# A nanobody against an anti-sigma factor antagonist

The target was the anti-sigma factor antagonist from Amycolatopsis: MNTPFPAVSVPAELTITTTDHEGARVLTPVGDLDAATAHVFAEALTDAVELGRPVVADLSRVEFLGCAGIRALFTAHDRAVSFTVVCDGARSLRRCLDVTGASAMVAVHPTLSRALAAAVAS

The starting binder was this nanobody, numbered sequentially along its chain: QVQLAESGGGLVQPGGSLRLSCSASGGDDDIFLMGWYRQAPGKQRELVASIYNPGSGRTNYADSVKGRFTISRDNVEKRVYLEMNNLKPEDTAVYYCNALTDYDQYWGQGTQVTVSS

Computed backbone of the complex, before any changes:
């Protein structure tokens, strides 16, 4: 079922902050990663991956992760020199990564510091 | 809506081989990940193997099956295979085909694999 109120007020339910930490590019999406917004995330990941440096996707500010968002993670994993993901184990989002098999294929860490350490250790 | 149909299960002796097949039909959405899960009596469903459809076709395997099982795909027919060699009694389980699209996750009905002497 559609939820009309949020869709009316927001043209894109996603913003992405990009920062550099210790030689890695960190993307921090804020909002929903779903079929309507995942292309924004996928494009940002593509740009980051093309730099040839480690990439971290920090999902700490993601409210919803749908299958389209998971596709973006797999695409980045397949193309990046090094790719890690931040998702705290207590979040319901982590169960979504586990149930879909994403956490078996993509390196998921509970904190940004751990994800950065893993990404740059290559 | 995607529908998955498994085949190829059965009874086999330890050290034997089986080939599972799963066909995907229905739905308009691109499947980007297909795989096999299994569930033994009294245990949680676990990932066995998966294959990422676009690009290089990157695969992933559970440690317990590495070197013995091989996942492969036929994208023209939307079909995935699991070649299972050197089967052991602990491989006994219901094996489920799984597929992801941008919108949802789909499961087959399962096929029984029994490894018994």
């Amino acid at each position: 079922m559609n939820t009309p109120f949020p869709a009316v007020s927001v043209p894109a339910e996603l913003t992405i902050t990009t920062t550099d930490h210790e030689g890695a590019r960190v993307l921090t999406p804020v909002g929903d990663l779903d079929a309507a917004t995942a292309h924004v995330f996928a494009e940002a990941l593509t740009d980051a991956v093309e730099l040839g440096r480690p990439v971290v996707a920090d999902l700490s500010r993601v409210e919803f992760l749908g299958c389209a968002g998971i596709r973006a993670l797999f695409t980045a994993h397949d193309r990046a020199v090094s790719f890690t993901v931040v998702c705290d184990g207590a979040r319901s989002l982590r169960r979504c990564l586990d149930v879909t098999g994403a956490s078996a294929m993509v390196a998921v860490h509970p904190t940004l510091s751990r994800a950065l350490a893993a990404a740059v250790a290559s | 809506q995607v529908q998955l149909a498994e085949s190829g299960g059965g009874l086999v002796q330890p050290g034997g081989s089986l080939r599972l097949s799963c066909s995907a039909s229905g739905g308009d959405d691109d499947i980007f990940l297909m795989g096999w899960y299994r569930q033994a009596p009294g245990k949680q469903r676990e990932l066995v193997a998966s294959i990422y459809n676009p690009g290089s076709g990157r695969t992933n395997y559970a440690d317990s099956v590495k070197g013995r099982f091989t996942i492969s795909r036929d994208n023209v027919e939307k079909r995935v295979y699991l070649e299972m060699n050197n089967l052991k009694p602990e491989d006994t389980a219901v094996y489920y085909c799984n597929a992801l699209t941008d919108y949802d996750q789909y499961w087959g009905q399962g096929t029984q694999v029994t490894v018994s002497s």

All structures and binding outcomes here were predicted computationally, and none was measured.

## The aromatic residues around the target's F74

The first round applied Y52N/Y103F to the starting design, which served as the reference until a variant surpassed it. In the binder's CDR2 loop, Y52 had rested against target F74 and D78 and hydrogen bonded to T75, while Y103 in CDR3 had touched target A35. With these changes, predicted engagement with the target was impaired. F103 still reached A35, but N52 offered only a hydrogen bond to D78, so the loss of ring packing against the target helix was the likely cost.

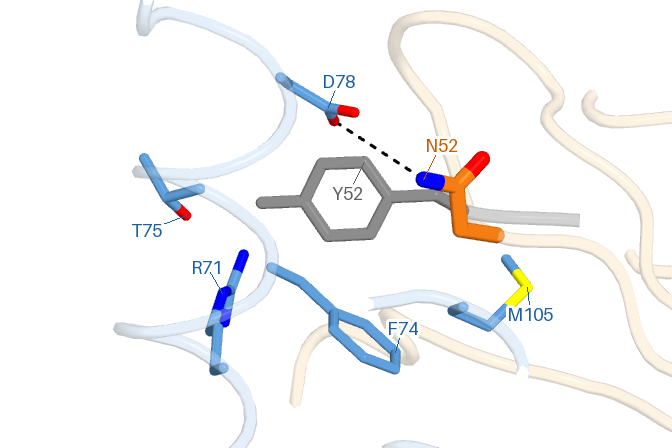
Y52N is shown with the old side chain in gray, the new one in orange, and target R71, F74, T75, D78 and M105 in blue. The close-ups each come from a single predicted structure, whose polar contacts are dashed; a bond that most other predictions lack is treated as absent in the text.

The next round tried F32Y/L33Y/Y52M/Y103F, adding two CDR1 positions. Binder F32 had nestled among target C67, I70, R71 and F74, and L33 had touched target F74 and M105. Per the model, affinity fell sharply. Y32 hydrogen bonded to the target backbone but stopped packing against C67 and I70, and M52 left T75 and D78 for target M105 while keeping F74. New contacts from binder D30 and L47 apparently could not offset the disturbed packing, though no single change could be blamed.

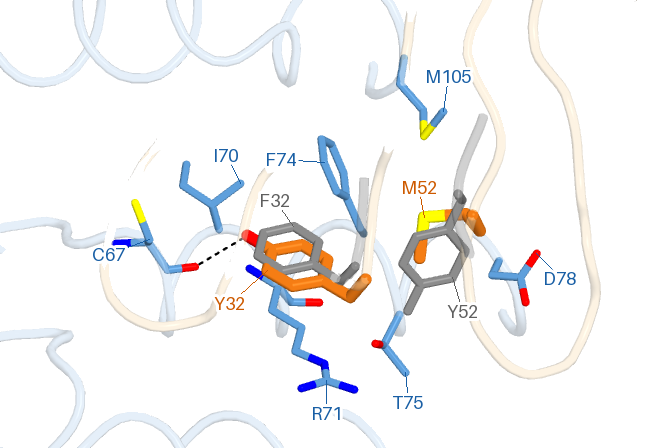
F32Y and Y52M are shown with target C67, I70, R71, F74, T75, D78 and M105.

L33F/Y103D replaced the leucine beside target F74 and M105 and the tyrosine on target A35. Relative to the reference, predicted binding was about the same, and the changes were not kept. F33 retained F74, and D103 only grazed A35, suggesting that this contact with a target loop contributed little.

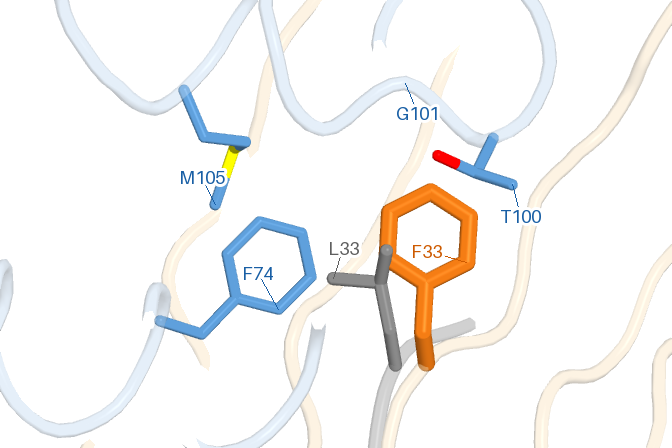
L33F is shown with target F74, T100, G101 and M105.

F32K/R58N/D104F/Q105V altered F32 together with binder R58, which had lain against target H77 and formed a salt bridge with D78. Binder D104 and Q105 had only skimmed the surface near target C67. Compared with the reference, this variant showed a large loss of predicted affinity. It could not be placed reliably on the target. A charge in the largely nonpolar site of F32 and the removal of a salt bridge were both plausible causes.

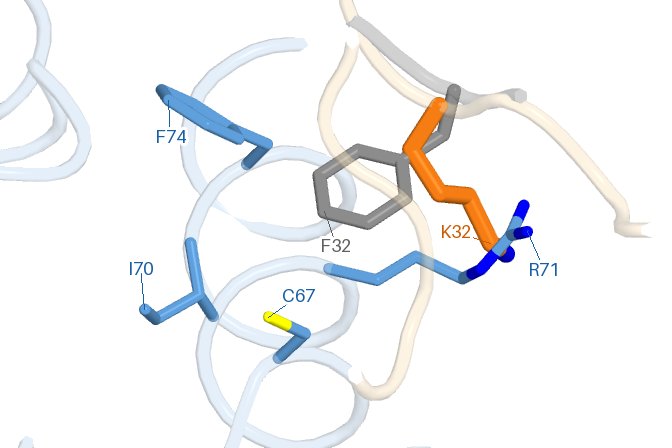
F32K is overlaid on the reference pose beside target C67, I70, R71 and F74.

Y52F/T101I removed the hydroxyl from the tyrosine bonded to target T75 and enlarged a CDR3 residue that had just brushed target C67. The result was much looser predicted binding. No dependable pose emerged, so contacts could not show which change was responsible.

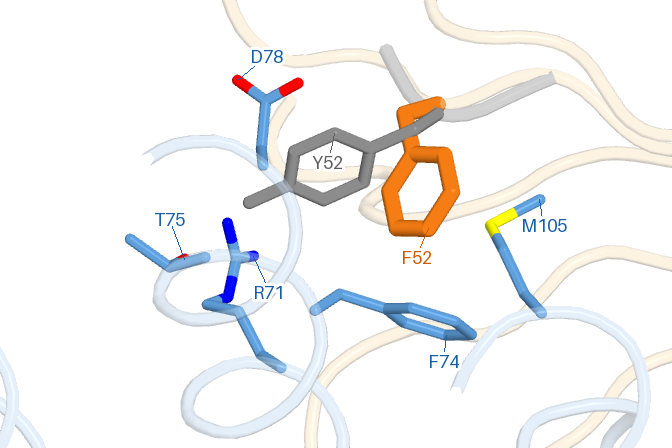
Y52F is overlaid on the reference pose beside target R71, F74, T75, D78 and M105.

Y52G/R58Y/T101E/D104V changed two CDR2 residues that met target D78 and two CDR3 residues at the fringe of target C67. Once the binder took these on, its modelled engagement was severely impaired, and its position on the target was uncertain. Giving up a ring and a salt bridge together may have left CDR2 too little grip, although the CDR3 changes could also have contributed.

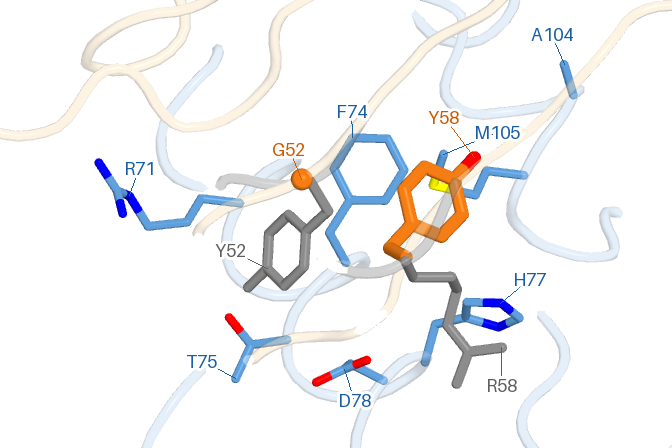
R58Y and Y52G are overlaid on the reference pose beside target R71, F74, T75, H77, D78, A104 and M105.

## CDR3 at the target's T100 and CDR2 along the helix

S56G/L100M was also made on the starting design. Binder S56 had hydrogen bonded to target D78, and binder L100 had leaned on target T100. The model indicated a gain in affinity, and this variant became the reference. G56 made no lasting contact, but M100 reached target C67 and I70 as well as T100, and binder D30 gained a salt bridge to target R71. The longer, unbranched methionine probably filled this nonpolar patch more fully, though neither change was tested alone.

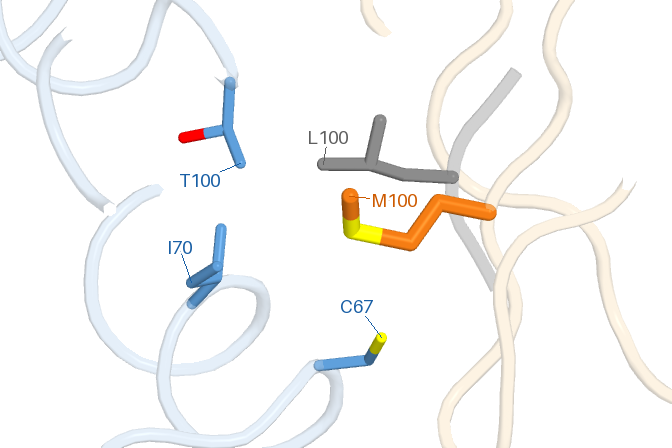
L100M is shown with target C67, I70 and T100.

L33N/Y52F/D104A/Q105M followed. In the reference, L33 touched target F74, Y52 lay against target F74, D78 and M105 while bonding to T75, and binder D104 and Q105 scarcely reached target C67. Predicted binding improved, and all four changes were carried forward. N33 still met F74, F52 covered F74, T75 and D78, and the binder's new M105 settled against target T100, while its A104 stayed peripheral. The added nonpolar contact may have helped. The hydroxyl at position 52 was evidently dispensable here, which cast suspicion on T101I in the earlier pairing.

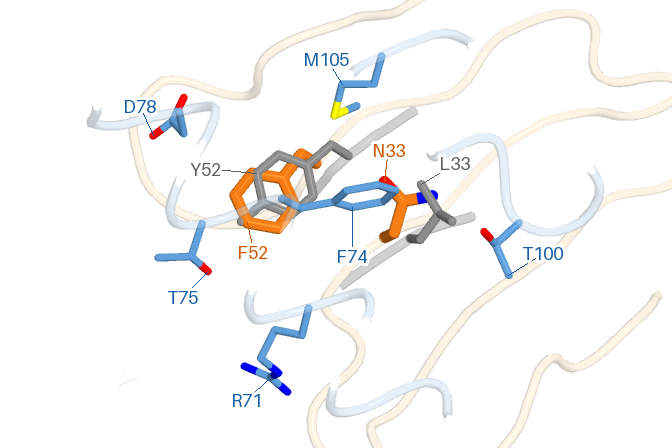
Y52F and L33N are shown with target R71, F74, T75, D78, T100 and M105.

F52L/T101S exchanged the ring spanning target F74, T75 and D78 for a leucine and trimmed the threonine near target C67. In comparison to the new reference, the binder lost predicted affinity. L52 held F74 and D78 but not T75, S101 remained marginal, and binder N60 gained a hydrogen bond to the backbone of target A104. Leucine probably covered the helix less well than a flat ring.

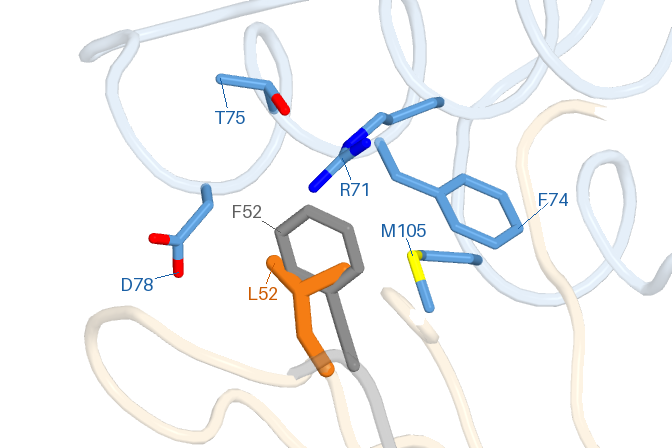
F52L is shown with target R71, F74, T75, D78 and M105.

F32D/M100N changed two residues that shared target I70, with F32 also touching C67, R71 and F74, and M100 touching target T100. Introducing the pair loosened modelled binding greatly and left no trustworthy pose. Short polar side chains are costly to strip of water, and these likely made poor substitutes in a hydrophobic cluster.

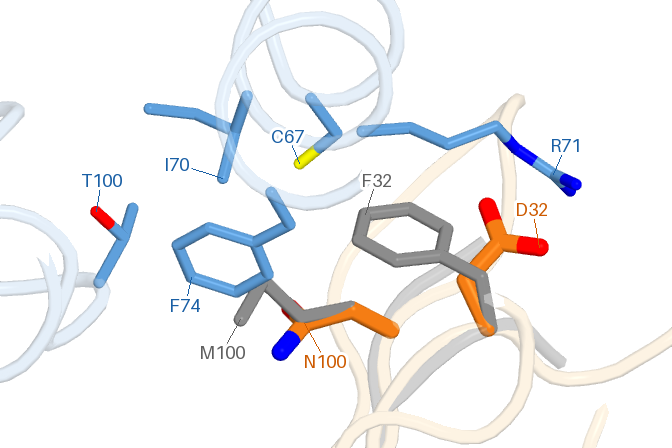
F32D and M100N are overlaid on the reference pose beside target C67, I70, R71, F74 and T100.

## The helix face from the target's R71 to D78

F52E/P54L replaced the ring on target F74, T75 and D78, along with a proline that had lightly touched D78. Engagement was predicted to be strongly impaired. E52 contacted target F74 and M105 but brought its negative charge close to D78, making repulsion a likely factor. L54 hardly reached T75, and binder D30 lost its salt bridge to R71.

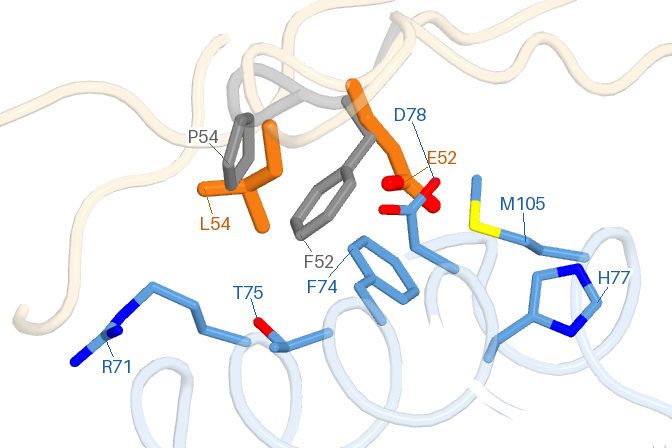
F52E and P54L are shown with target R71, F74, T75, H77, D78 and M105.

F32K/N33A/F52Y/T101I altered the binder residues surrounding target F74, plus the threonine near target C67. According to the model, affinity dropped steeply, and no reliable arrangement was found. F32K and T101I had each appeared in an earlier heavy loss, so either might have been responsible.

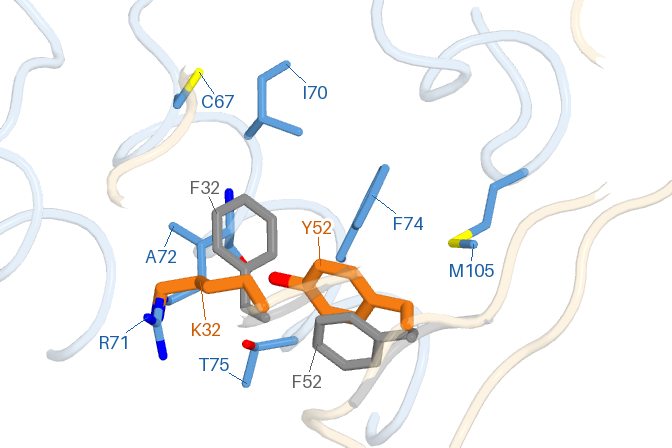
F52Y and F32K are overlaid on the reference pose beside target C67, I70, R71, A72, F74, T75 and M105.

N33R/F52L/D102E/Y103L involved two neighbors of target F74, the tyrosine on target A35, and binder D102, which had a backbone hydrogen bond with target A68 and a salt bridge with R71. Against the reference, computed binding deteriorated greatly. E102 preserved both interactions and R33 bonded to the backbone of target T100, but L52 lost T75 and D78, and L103 made only glancing contact. Binder D30 and N60 also lost contacts, so several small disruptions may have added up.

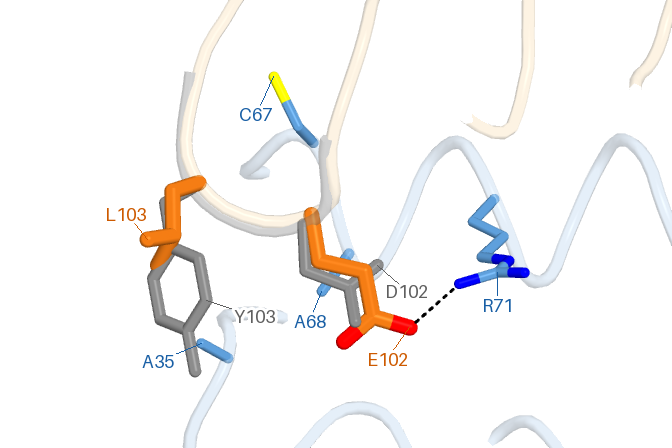
D102E and Y103L are shown with target A35, C67, A68 and R71.

R58I/Y103R removed the arginine that touched target H77 and paired with D78, as well as the tyrosine on target A35. The variant showed essentially no change in predicted affinity, and the reference stood. I58 lay against D78, while R103 found no stable partner. Neither the salt bridge nor the A35 contact appeared essential, unless the two changes offset each other.

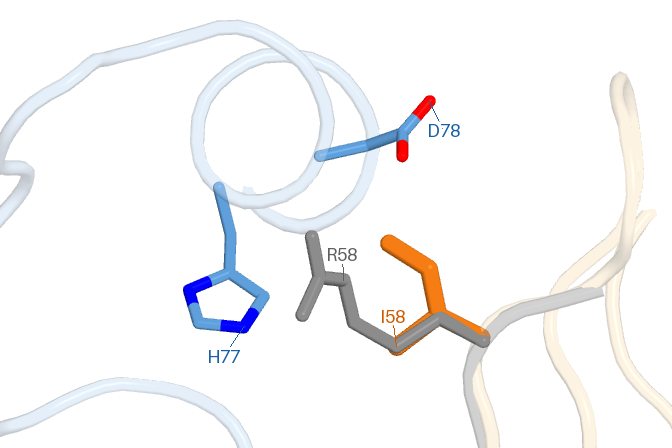
R58I is shown with target H77 and D78.

F32R/N33G/F52L/D102N changed the cluster around target F74 and neutralized the aspartate paired with target R71. Far looser binding was predicted, with no credible placement of the binder. An arginine at position 32 would have sat near R71 just as an acidic partner was removed, so repulsion may have compounded the loss of both rings.

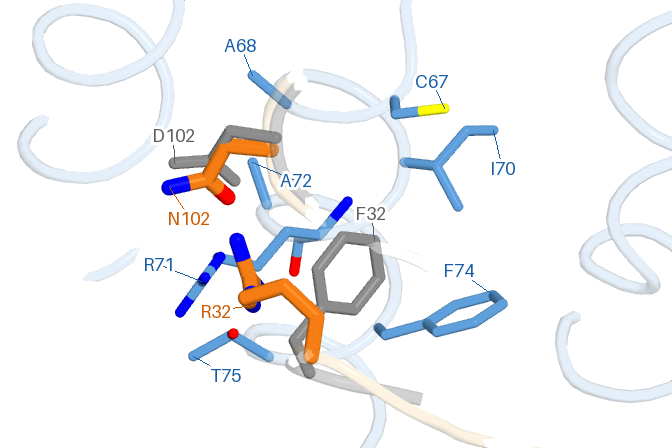
F32R and D102N are overlaid on the reference pose beside target C67, A68, I70, R71, A72, F74 and T75.

N33F/R58I enlarged the residue touching target F74 and again replaced the arginine at target H77 and D78. With this pair, the binder's expected engagement was impaired. F33 met F74 and I58 met D78, but F52 lost its contact with D78, and binder M105 came away from target T100. Each new residue had been tolerated in another setting, so the cost probably depended on how the neighboring side chains adjusted.

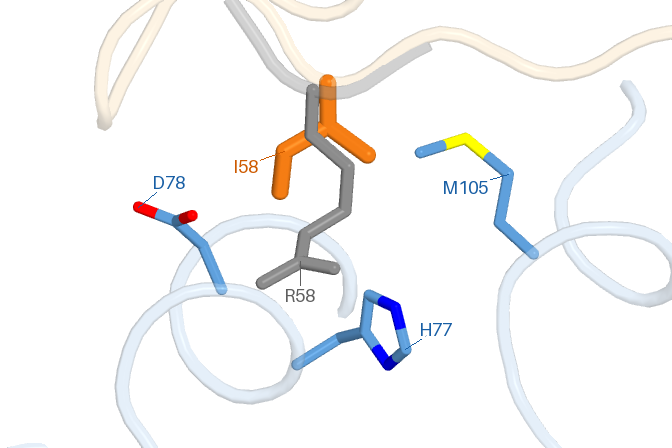
R58I is shown with target H77, D78 and M105.

D30R/D102M replaced both aspartates that formed salt bridges with target R71. Per the model, this lowered affinity. R30 had no consistent contact, while M102 kept the backbone bond to target A68 and lay against A68 and R71. Backbone bonds can survive a change of side chain, so the likelier cost was leaving R71 without either acidic partner.

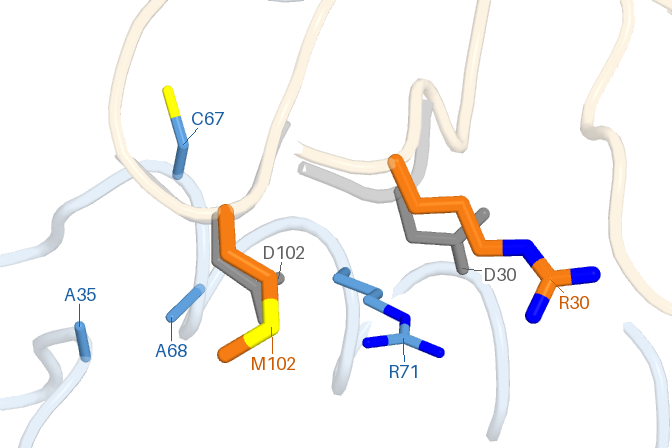
D102M and D30R are shown with target A35, C67, A68 and R71.

## CDR2 near the target's M105 and F74

S50G/N53L changed two CDR2 residues with little direct involvement: S50 had only grazed target M105, and N53 had no persistent contact. Relative to the reference, predicted binding improved, and both changes were kept. Neither new residue touched the target steadily, though binder R58 added packing against target D78 and D30 lost its salt bridge to R71. The contacts did not clearly explain the gain, which may have reflected a shift in loop shape.

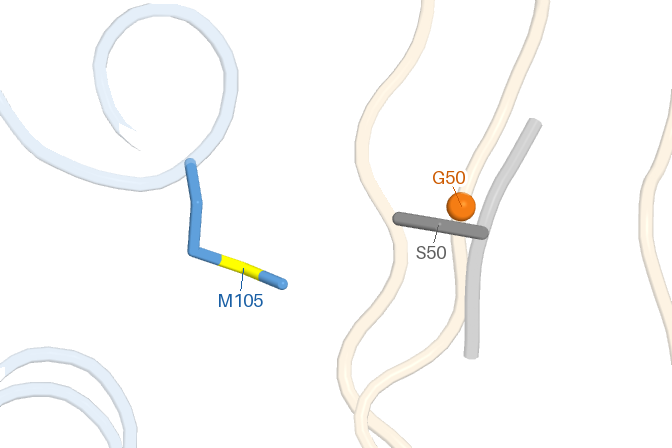
S50G is shown with target M105.

N33D/F52K/Y103R/A104L placed charges at two positions touching target F74 and one touching target A35, and enlarged the binder's alanine near target C67. Compared with the updated reference, predicted affinity was much lower, and the pose could not be resolved. Lysine might have paired with target D78, but surrounding F74 with charges probably cost more than such a pairing could return.

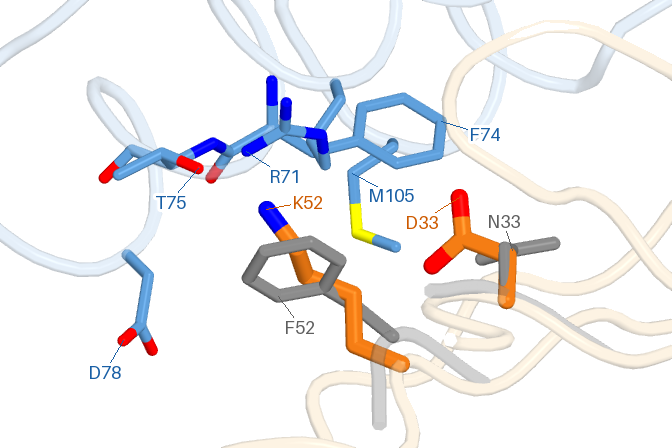
F52K and N33D are overlaid on the reference pose beside target R71, F74, T75, D78 and M105.

## The whole interface

The best design overall came from the S50G/N53L round and carried L33N/S50G/Y52F/N53L/S56G/L100M/D104A/Q105M. It was predicted to bind far better than the starting nanobody, with a confidently modelled interface.

Its sequence was: QVQLAESGGGLVQPGGSLRLSCSASGGDDDIFNMGWYRQAPGKQRELVAGIFLPGGGRTNYADSVKGRFTISRDNVEKRVYLEMNNLKPEDTAVYYCNAMTDYAMYWGQGTQVTVSS

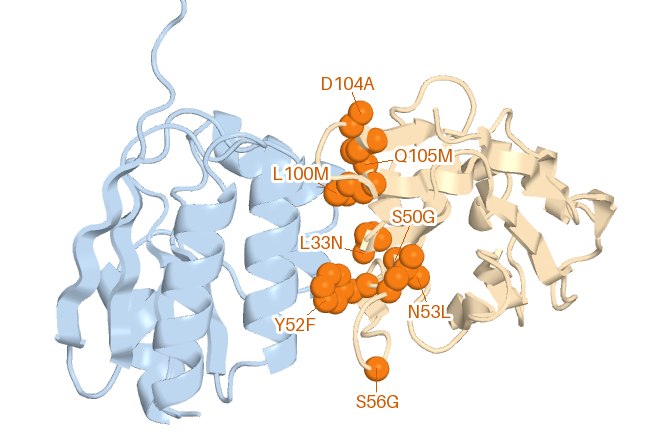
The final complex is shown with the target in pale blue, the binder in pale orange, and side chains that differ from the start as orange spheres.

The predictions favored a binder that covered the target helix around F74 with nonpolar rings. Phenylalanine at binder position 32 lay among target C67, I70, R71 and F74, and phenylalanine at 52 spanned F74, T75 and D78. Flexible hydrophobic side chains in CDR3 extended this surface, with binder M100 on target C67, I70 and T100, and binder M105 on target T100. Every gain came from combined changes, so individual contributions remained inferences.

Around that core, the favored design kept an acid at binder position 102 for target R71, an asparagine at 33 beside F74, and an arginine at 58 for D78, although isoleucine there was tolerated in one pairing. Framework residues Y37, L47 and N60 met the target between V99 and M105 and were never varied. Binder position 103 appeared permissive, and glycines at 50 and 56 accompanied gains without steady contacts of their own.

The predictions argued against charges at binder positions 32 and 52, against trading either ring for a nonaromatic side chain, and against removing both acidic partners of target R71. Every variant that altered binder F32 or T101 also fared worse, always alongside other changes, so the cautious choice was to leave both in place.